# Reading the interface of a nanobody and a bacterial methyltransferase

The target is a protein-L-isoaspartate O-methyltransferase from Gammaproteobacteria: MQLEHARQRMIYHQIRPWDVSDNRVLETLASVPRERFVPEQFRELAFADTAIPLPCDQTMLKPVIEGRMLQNLDIRQDNKVLVIGTGSGFLTACVARLGGQVISIDIHRELVEIAAAKLADEQIHNVELRTEDYNDFHASSRFDRILVAGSMPIFDARLPEWLQPGGKLVMITGEAPAMEVELVSRDENSYKREILFETVVQSLENVATPEEFKF

The starting binder is a 123-residue nanobody: QVQLVETGGGLVQAGGSLRLSCAASGSTDSIGIIGWFRQAPGKEREFVATIFWDGTLPYYADSVKGRFTISRDNGKNMVYLQMHSLKPEDTAIYYCAAEDESSPDSEDGLDYWGQGTQVTVSS

In silico complex, binder last:
């Protein structure tokens, strides 16, 4: 199967049937070459419905989860976007095609350096990559959109505070086997959480976890 | 089942244009992805362009981007490949091929093939 046809099958059979209908998102997924962001030894899995291994014991999200998160985030071309969990750089590349300015952070320097090379190869220049723990991140200005590319057992209320009023973030909360992908929409002084769908994904590092015991 | 019939091939000078048509008949509601592939003598078959059966998301091989346009006529069972700025290296048999969306395990994902139409571009 040729790569171009395999990519179209991923979109048609894995992504569109799971409520991804926004043509901007589908066109972005068709134009960003996912196979070039996958480690070379796993390139044959680039379009498979699976979580692909990355260096540093990390994983890529499944294509369907990426598509649904991108659609629900509703990125606009003038948006300033934060991506937490750069990973392979694939989602960051998709966000950069949809939005204006992107900051993408990952705790793993190795992943950031690999992603930087891949973004440069694809002529994507509206991204600032940083090696940083999100707990140490200081937002100098608020974002229109935030995408969290790994799960957190406990909802982190700091994230909505980094949004502009009218801004949105997509994150994944809970623990296996029942994690929830959530859309968080900010008003002037409050935010609303909406559950989008259930999944299981790898947790971000250095996130708060539930206490095991309470009396 | 689905039958695909290509028309519109022929001989054209370099820089010229042709429009290929693919007529689909039978159980056409089962078509998911449809498109064009080509094979030059002594070479492997290669992807040219695909489109979803509902007419959305056209996609092209790098070698034809900007020169070829794939489209589906809304309400008809026809897919077109409009070719412009043709080059001698575009000389090939062009095949219309379609996927049955209910058959995810087919070997190359393309369940139906036409017999092909010859395009020859003279220098």
């Amino acid at each position: 199967m040729q790569l171009e046809h395999a990519r179209q099958r991923m979109i048609y059979h894995q992504i569109r049937p799971w409520d991804v209908s926004d043509n901007r998102v589908l066109e972005t997924l068709a134009s960003v070459p996912r196979e070039r962001f996958v480690p070379e030894q796993f390139r044959e899995l680039a379009f498979a419905d699976t979580a692909i291994p990355l260096p540093c014991d990390q994983t890529m999200l499944k294509p369907v989860i990426e598509g649904r998160m991108l659609q629900n985030l509703d990125i606009r071309q003038d948006n300033k976007v934060l991506v937490i969990g750069t990973g392979s750089g694939f989602l960051t590349a998709c966000v950069a095609r949809l939005g204006g300015q992107v900051i993408s952070i990952d705790i793993h320097r190795e992943l950031v350096e690999i992603a930087a090379a891949k973004l440069a190869d694809e002529q994507i220049h509206n991204v600032e990559l940083r090696t940083e723990d999100y707990n140490d991140f200081h937002a100098s200005s608020r974002f229109d959109r935030i995408l969290v590319a790994g799960s957190m057992p406990i909802f982190d209320a700091r994230l909505p505070e980094w949004l502009q009023p009218g801004g949105k973030l997509v994150m994944i909360t809970g623990e296996a086997p029942a994690m929830e992908v959530e859309l968080v929409s900010r008003d002037e002084n409050s935010y609303k959480r909406e559950i989008l769908f259930e999944t299981v994904v790898q947790s971000l590092e250095n996130v708060a976890t539930p206490e095991e015991f309470k009396f | 089942q689905v039958q695909l019939v290509e028309t519109g091939g022929g001989l054209v000078q370099a820089g010229g244009s042709l429009r290929l048509s693919c007529a689909a008949s039978g159980s056409t509601d089962s078509i998911g992805i449809i498109g064009w592939f080509r094979q030059a003598p002594g070479k492997e078959r290669e992807f040219v362009a695909t489109i979803f059966w509902d007419g959305t998301l056209p996609y092209y091989a790098d070698s034809v981007k900007g020169r070829f346009t794939i489209s589906r006529d809304n309400g008809k069972n026809m897919v077109y490949l409009q070719m412009h700025s043709l080059k001698p290296e575009d000389t090939a048999i062009y095949y219309c091929a379609a996927e049955d969306e209910s058959s995810p395990d087919s070997e190359d994902g393309l369940d139906y093939w036409g017999q092909g139409t010859q395009v020859t571009v003279s220098s």

The site lies at the target's N-terminal end. It is mostly helical, with charged residues such as E4, R7, R9 and R16 mixed among I11, Y12 and L26. Numbering runs sequentially along each chain, without an antibody numbering scheme.

Every structure here, and every gain, loss or tie, is computed rather than measured. Each variant makes one substitution in the parent sequence, meaning the best binder so far, and is compared with it.

## The acidic residues of CDR2 and CDR3

D54->T replaces a CDR2 aspartate that forms a salt bridge with the target's R16. Predicted target engagement drops sharply. The variant has no reliable modelled pose, so its contacts are unknown, but neutral threonine cannot supply the charge that pairs with arginine.

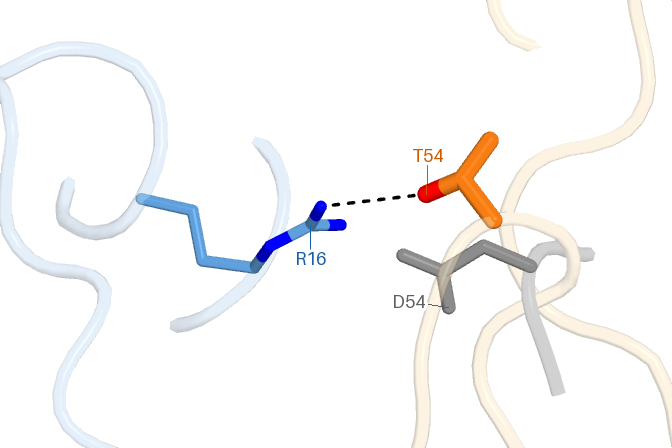
D54->T beside R16, with the old side chain in gray, the new one in orange and target residues in blue. Dashes in these pictures mark polar contacts in a single prediction; the text follows the consensus of the predictions, so the two can differ.

E99->D shortens a CDR3 glutamate that lies against the target's R9 and H13, making a salt bridge to the first and a hydrogen bond to the second. This variant is predicted to underperform the parent badly, and its placement is uncertain. The charge is unchanged, which suggests that reach matters.

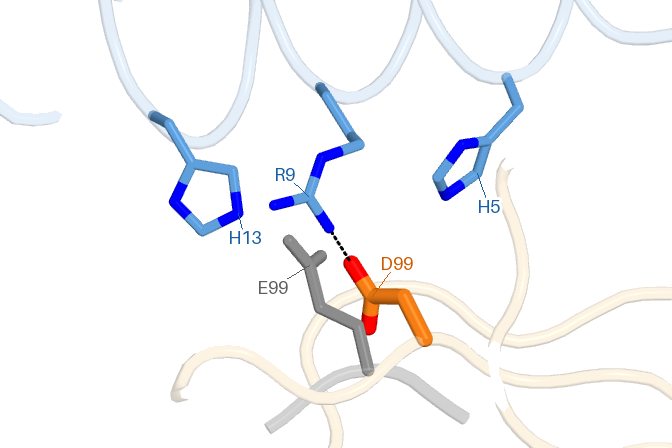
E99->D with the target's H5, R9 and H13.

E99->Q keeps the length of that same link to R9 and H13 but removes the charge. The modelled grip is much worse, again without a dependable pose. Taken with aspartate, this suggests the position needs both length and charge.

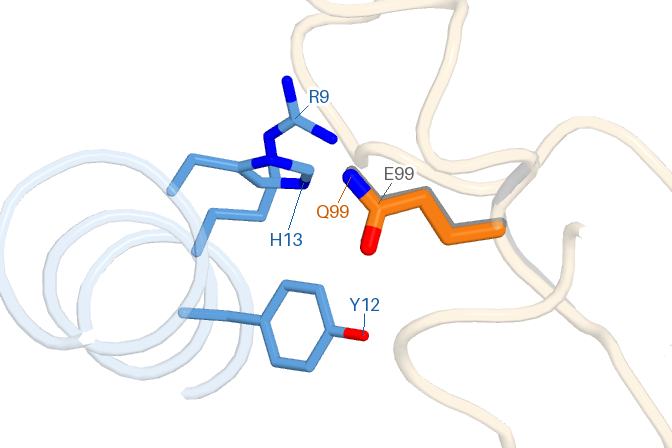
E99->Q, laid onto the parent's pose, with the target's R9, Y12 and H13.

E101->R reverses the charge of a CDR3 residue that rests on the target's Y12 and hydrogen-bonds to it. The prediction is a far less potent binder with no clear docking position. Arginine cannot accept that hydrogen bond as glutamate can, and it may be repelled by this arginine-rich helix.

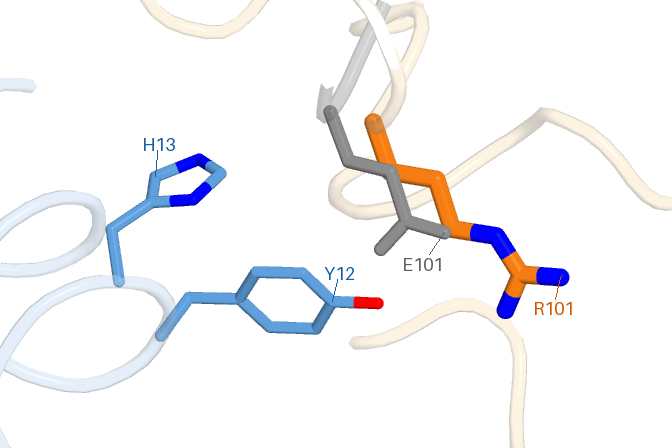
E101->R with the target's Y12 and H13.

## Along the target's first helix

G32->L adds a side chain in CDR1, where glycine only grazes the target's Y12. Computed engagement falls steeply, and no trustworthy pose emerges. There may be too little room for leucine.

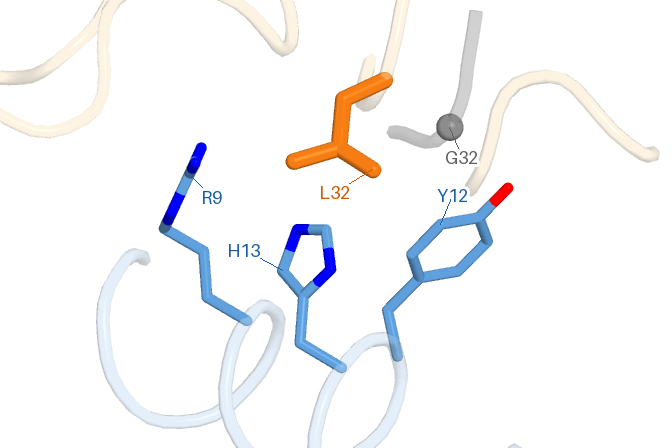
G32->L with the target's R9, Y12 and H13.

G109->L does the same in CDR3, at a glycine that brushes the target's M1, H5 and R9. The variant is predicted to underperform the parent, and its binding geometry is unresolved. Crowding or lost loop flexibility could be responsible.

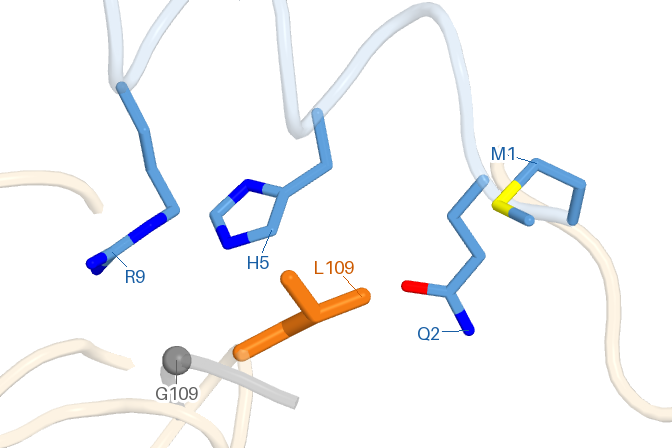
G109->L with the target's M1, Q2, H5 and R9.

E101->H puts a ring in place of the glutamate bonded to the target's Y12. The binder is expected to grip worse, though the drop is smaller than with arginine. Its pose is also uncertain, but both results fit a preference for negative charge here.

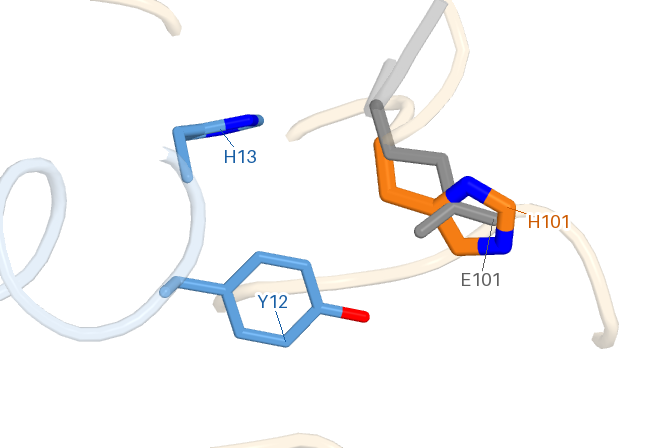
E101->H with the target's Y12 and H13.

## CDR2 and the neighboring helix

L57->I alters a CDR2 leucine that sits against the target's I11, L26 and E27 while its backbone hydrogen-bonds to Q8. The model suggests a more potent binder, and this becomes the parent sequence. Isoleucine keeps the backbone bond and the contacts with L26 and E27, but trades I11 for N23. Elsewhere, the binder's D62 gains a salt bridge with the target's R36, so the benefit may come from a subtle reseating of the nanobody.

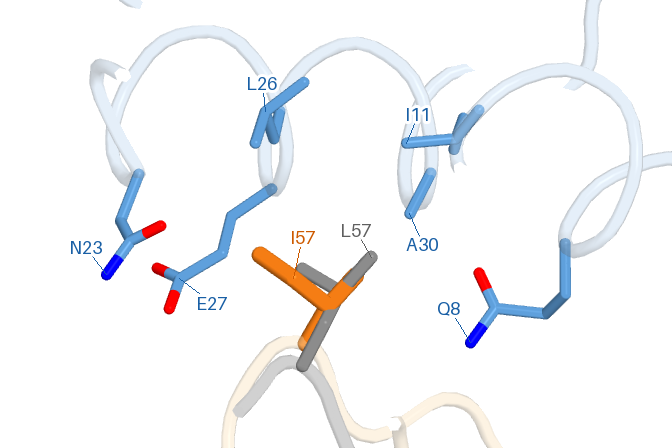
L57->I with the target's Q8, I11, N23, L26, E27 and A30.

## The charged pairs at R9 and R16

E99->S puts a small hydroxyl side chain in place of the glutamate holding the target's R9 and H13. Predicted engagement is greatly reduced, and the complex cannot be placed reliably. Serine offers neither the reach nor the charge that this position appears to need.

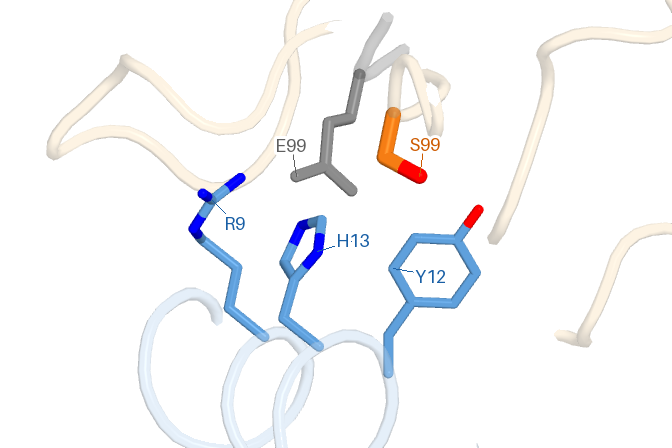
E99->S with the target's R9, Y12 and H13.

D54->M swaps the partner of the target's R16 for a long, nonpolar residue. The variant falls far behind the parent in the prediction, with no credible pose. Small polar threonine and larger methionine both lack a negative charge, pointing to the salt bridge as the likely common loss.

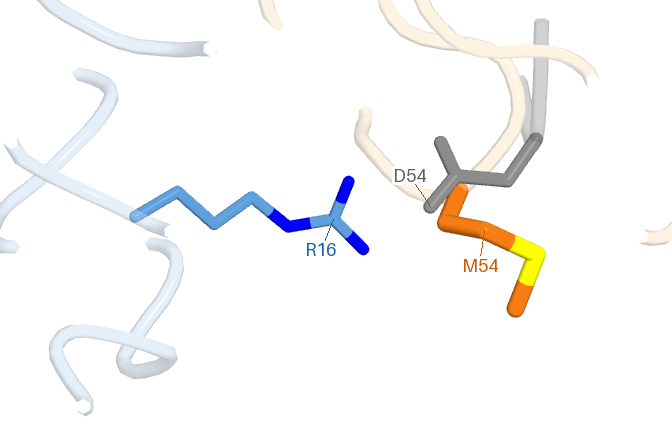
D54->M with the target's R16.

## The patch around L26

I57->T introduces a hydroxyl where isoleucine meets the target's N23, L26 and E27 and bonds to Q8 through its backbone. The predicted grip is much weaker and the pose is undetermined. Threonine branches as isoleucine does, so nonpolar bulk probably counts for more than branching alone.

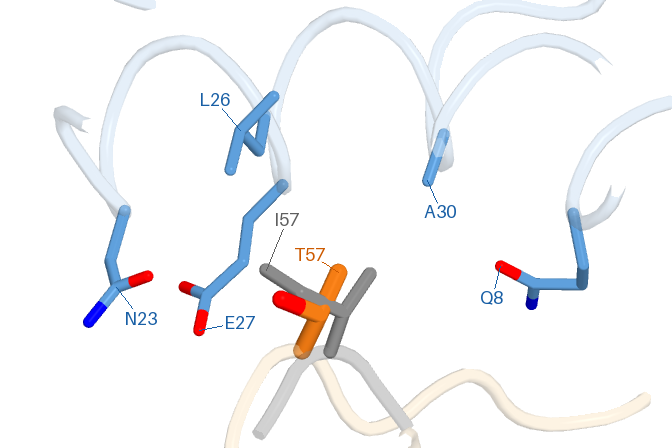
I57->T with the target's Q8, N23, L26, E27 and A30.

I57->D brings a negative charge to that same patch. It is expected to make the binder far less potent, and again no pose is convincing. Aspartate would be a poor neighbor for both the target's oily L26 and its acidic E27.

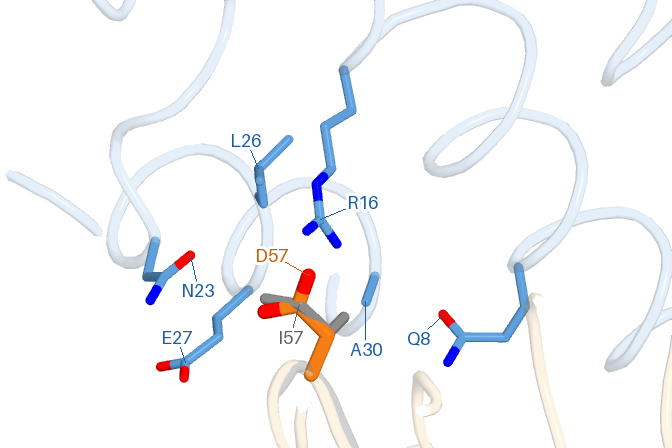
I57->D, laid onto the parent's pose, with the target's Q8, R16, N23, L26, E27 and A30.

## The middle of CDR3

P104->L replaces a proline that touches the target's H13 and makes a backbone hydrogen bond to R9. Computed engagement is comparable to the parent's, and the substitution is not carried forward. Leucine makes no consistent contact with the target, suggesting that the proline's contacts are dispensable.

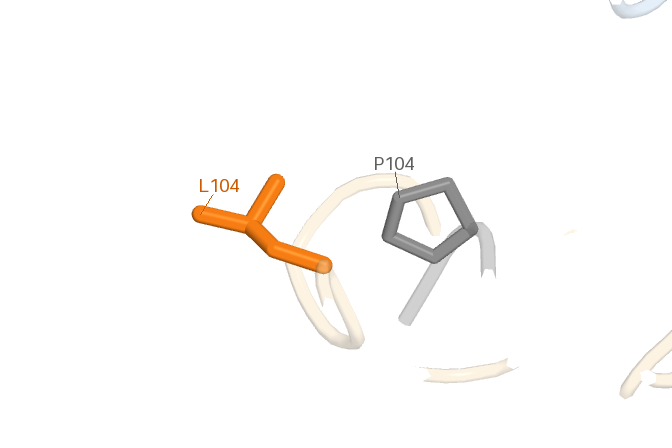
P104->L, with the parent binder laid onto the variant's pose and no target residue close enough to draw.

## The surface around E4, R7 and A30

Y59->G removes a CDR2 tyrosine that lies across the target's E4, R7, Q8 and A30 and hydrogen-bonds to R7. The variant is predicted to outperform the parent by a wide margin and takes its place. Glycine barely reaches Q8. Meanwhile, the binder's F47 picks up contact with the target's Q2, and its D62 comes near the like-charged E4. These contacts do not explain the gain, though the ring may have been an awkward fit.

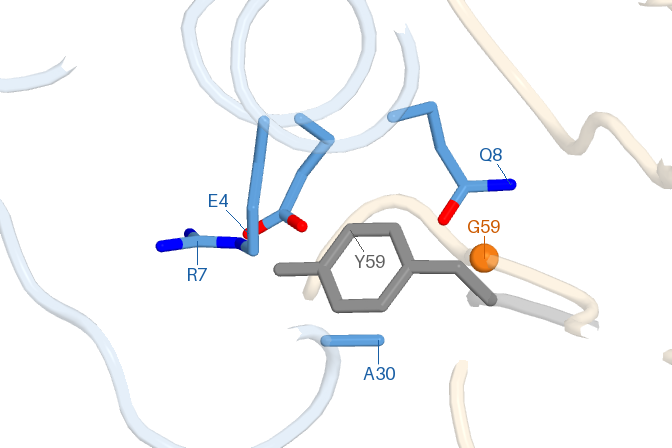
Y59->G with the target's E4, R7, Q8 and A30.

G59->L restores a side chain where glycine only skims the target's Q8. The modelled grip is much better, making this the new parent sequence. Leucine covers the target's E4, R7, Q8 and A30, as tyrosine did, but without the hydrogen bond. The binder's I33, F52 and E99 gain packing on H5, Q8 and R9 respectively, and its D62 no longer sits close to E4. The binder's F37 loses contact with H5, and its T50 loses a hydrogen bond to Q8. Leucine plausibly fills the space without the ring's awkwardness.

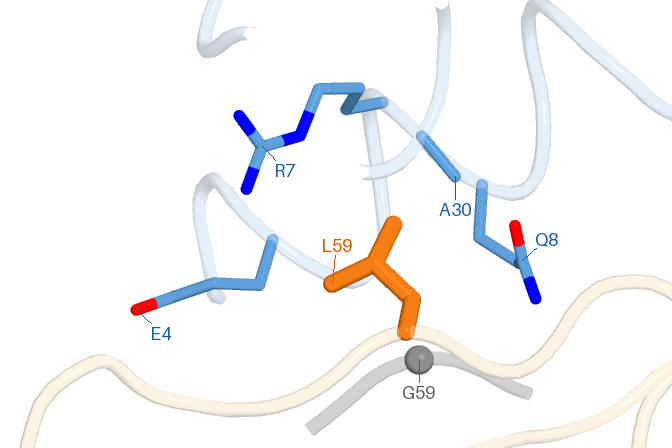
G59->L with the target's E4, R7, Q8 and A30.

## Next to Y12 and H5

G32->A adds a methyl group to the glycine that grazes the target's Y12. Predicted potency is about equal, so the parent stays. Alanine does pack on Y12, while the binder's E99 gains a hydrogen bond to H5 and loses packing on H13. There seems to be room for a methyl group, though not for leucine.

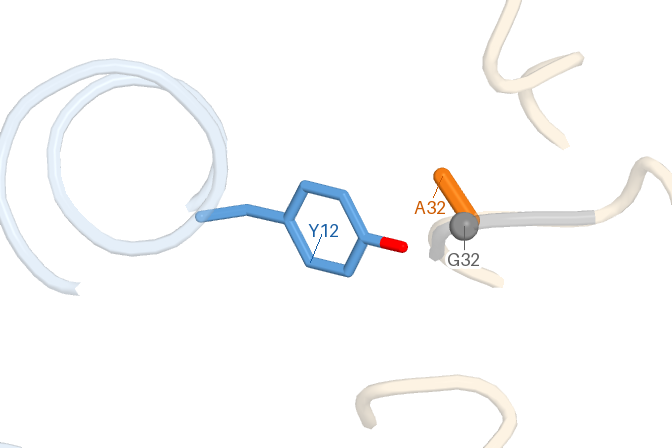
G32->A with the target's Y12.

T50->Q lengthens a CDR2 residue that lightly touches the target's H5 and Q8. Predicted engagement is reduced, and threonine stays. Glutamine packs on H5 and hydrogen-bonds to it, and the binder's F37 reaches Q2. However, the binder's F47, T56 and L59 lose their contacts with H5, N23 and R7 respectively. The new bond may come at the expense of the surrounding fit.

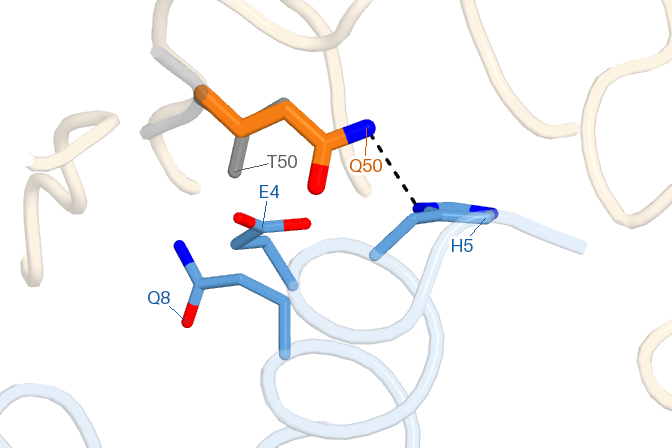
T50->Q with the target's E4, H5 and Q8.

## What the target wants

The best design overall carries L57->I and Y59->L, the latter reached by way of glycine. It is predicted to bind far better than the start, with a confidently modelled interface.

Its sequence is: QVQLVETGGGLVQAGGSLRLSCAASGSTDSIGIIGWFRQAPGKEREFVATIFWDGTIPLYADSVKGRFTISRDNGKNMVYLQMHSLKPEDTAIYYCAAEDESSPDSEDGLDYWGQGTQVTVSS

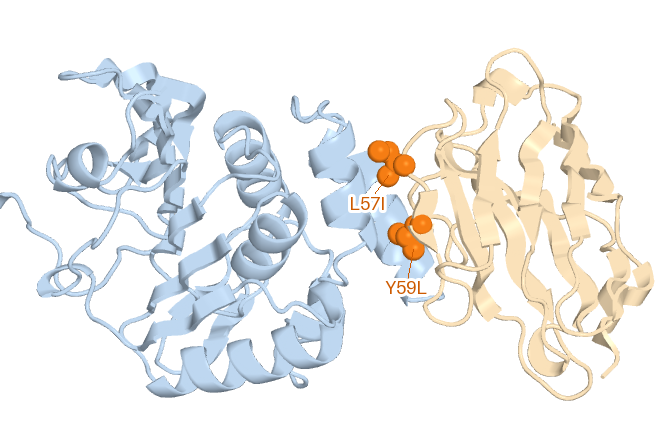
The final complex, with the target in pale blue, the binder in pale orange and side chains that differ from the start as orange spheres.

The predictions favor acidic binder residues facing the target's first helix: D54 for R16, E99 for R9 and H13, and E101 for Y12. At position 99, charge and length both seem necessary.

They also favor medium-sized aliphatic side chains in CDR2, with I57 against the target's N23, L26 and E27, and L59 across E4, R7, Q8 and A30. The binder's I33, F47, F52 and L110 supply further packing, and its D62 pairs with the target's R36, although no variant tests these positions.

The models argue against removing the acidic groups at 54, 99 and 101, and against polar residues at 57, tyrosine at 59, leucine at 32 or 109, and glutamine at 50. Alanine at 32 and leucine at 104 are tolerated without gain. An extra hydrogen bond appears to be worth little here unless the neighboring side chains still fit.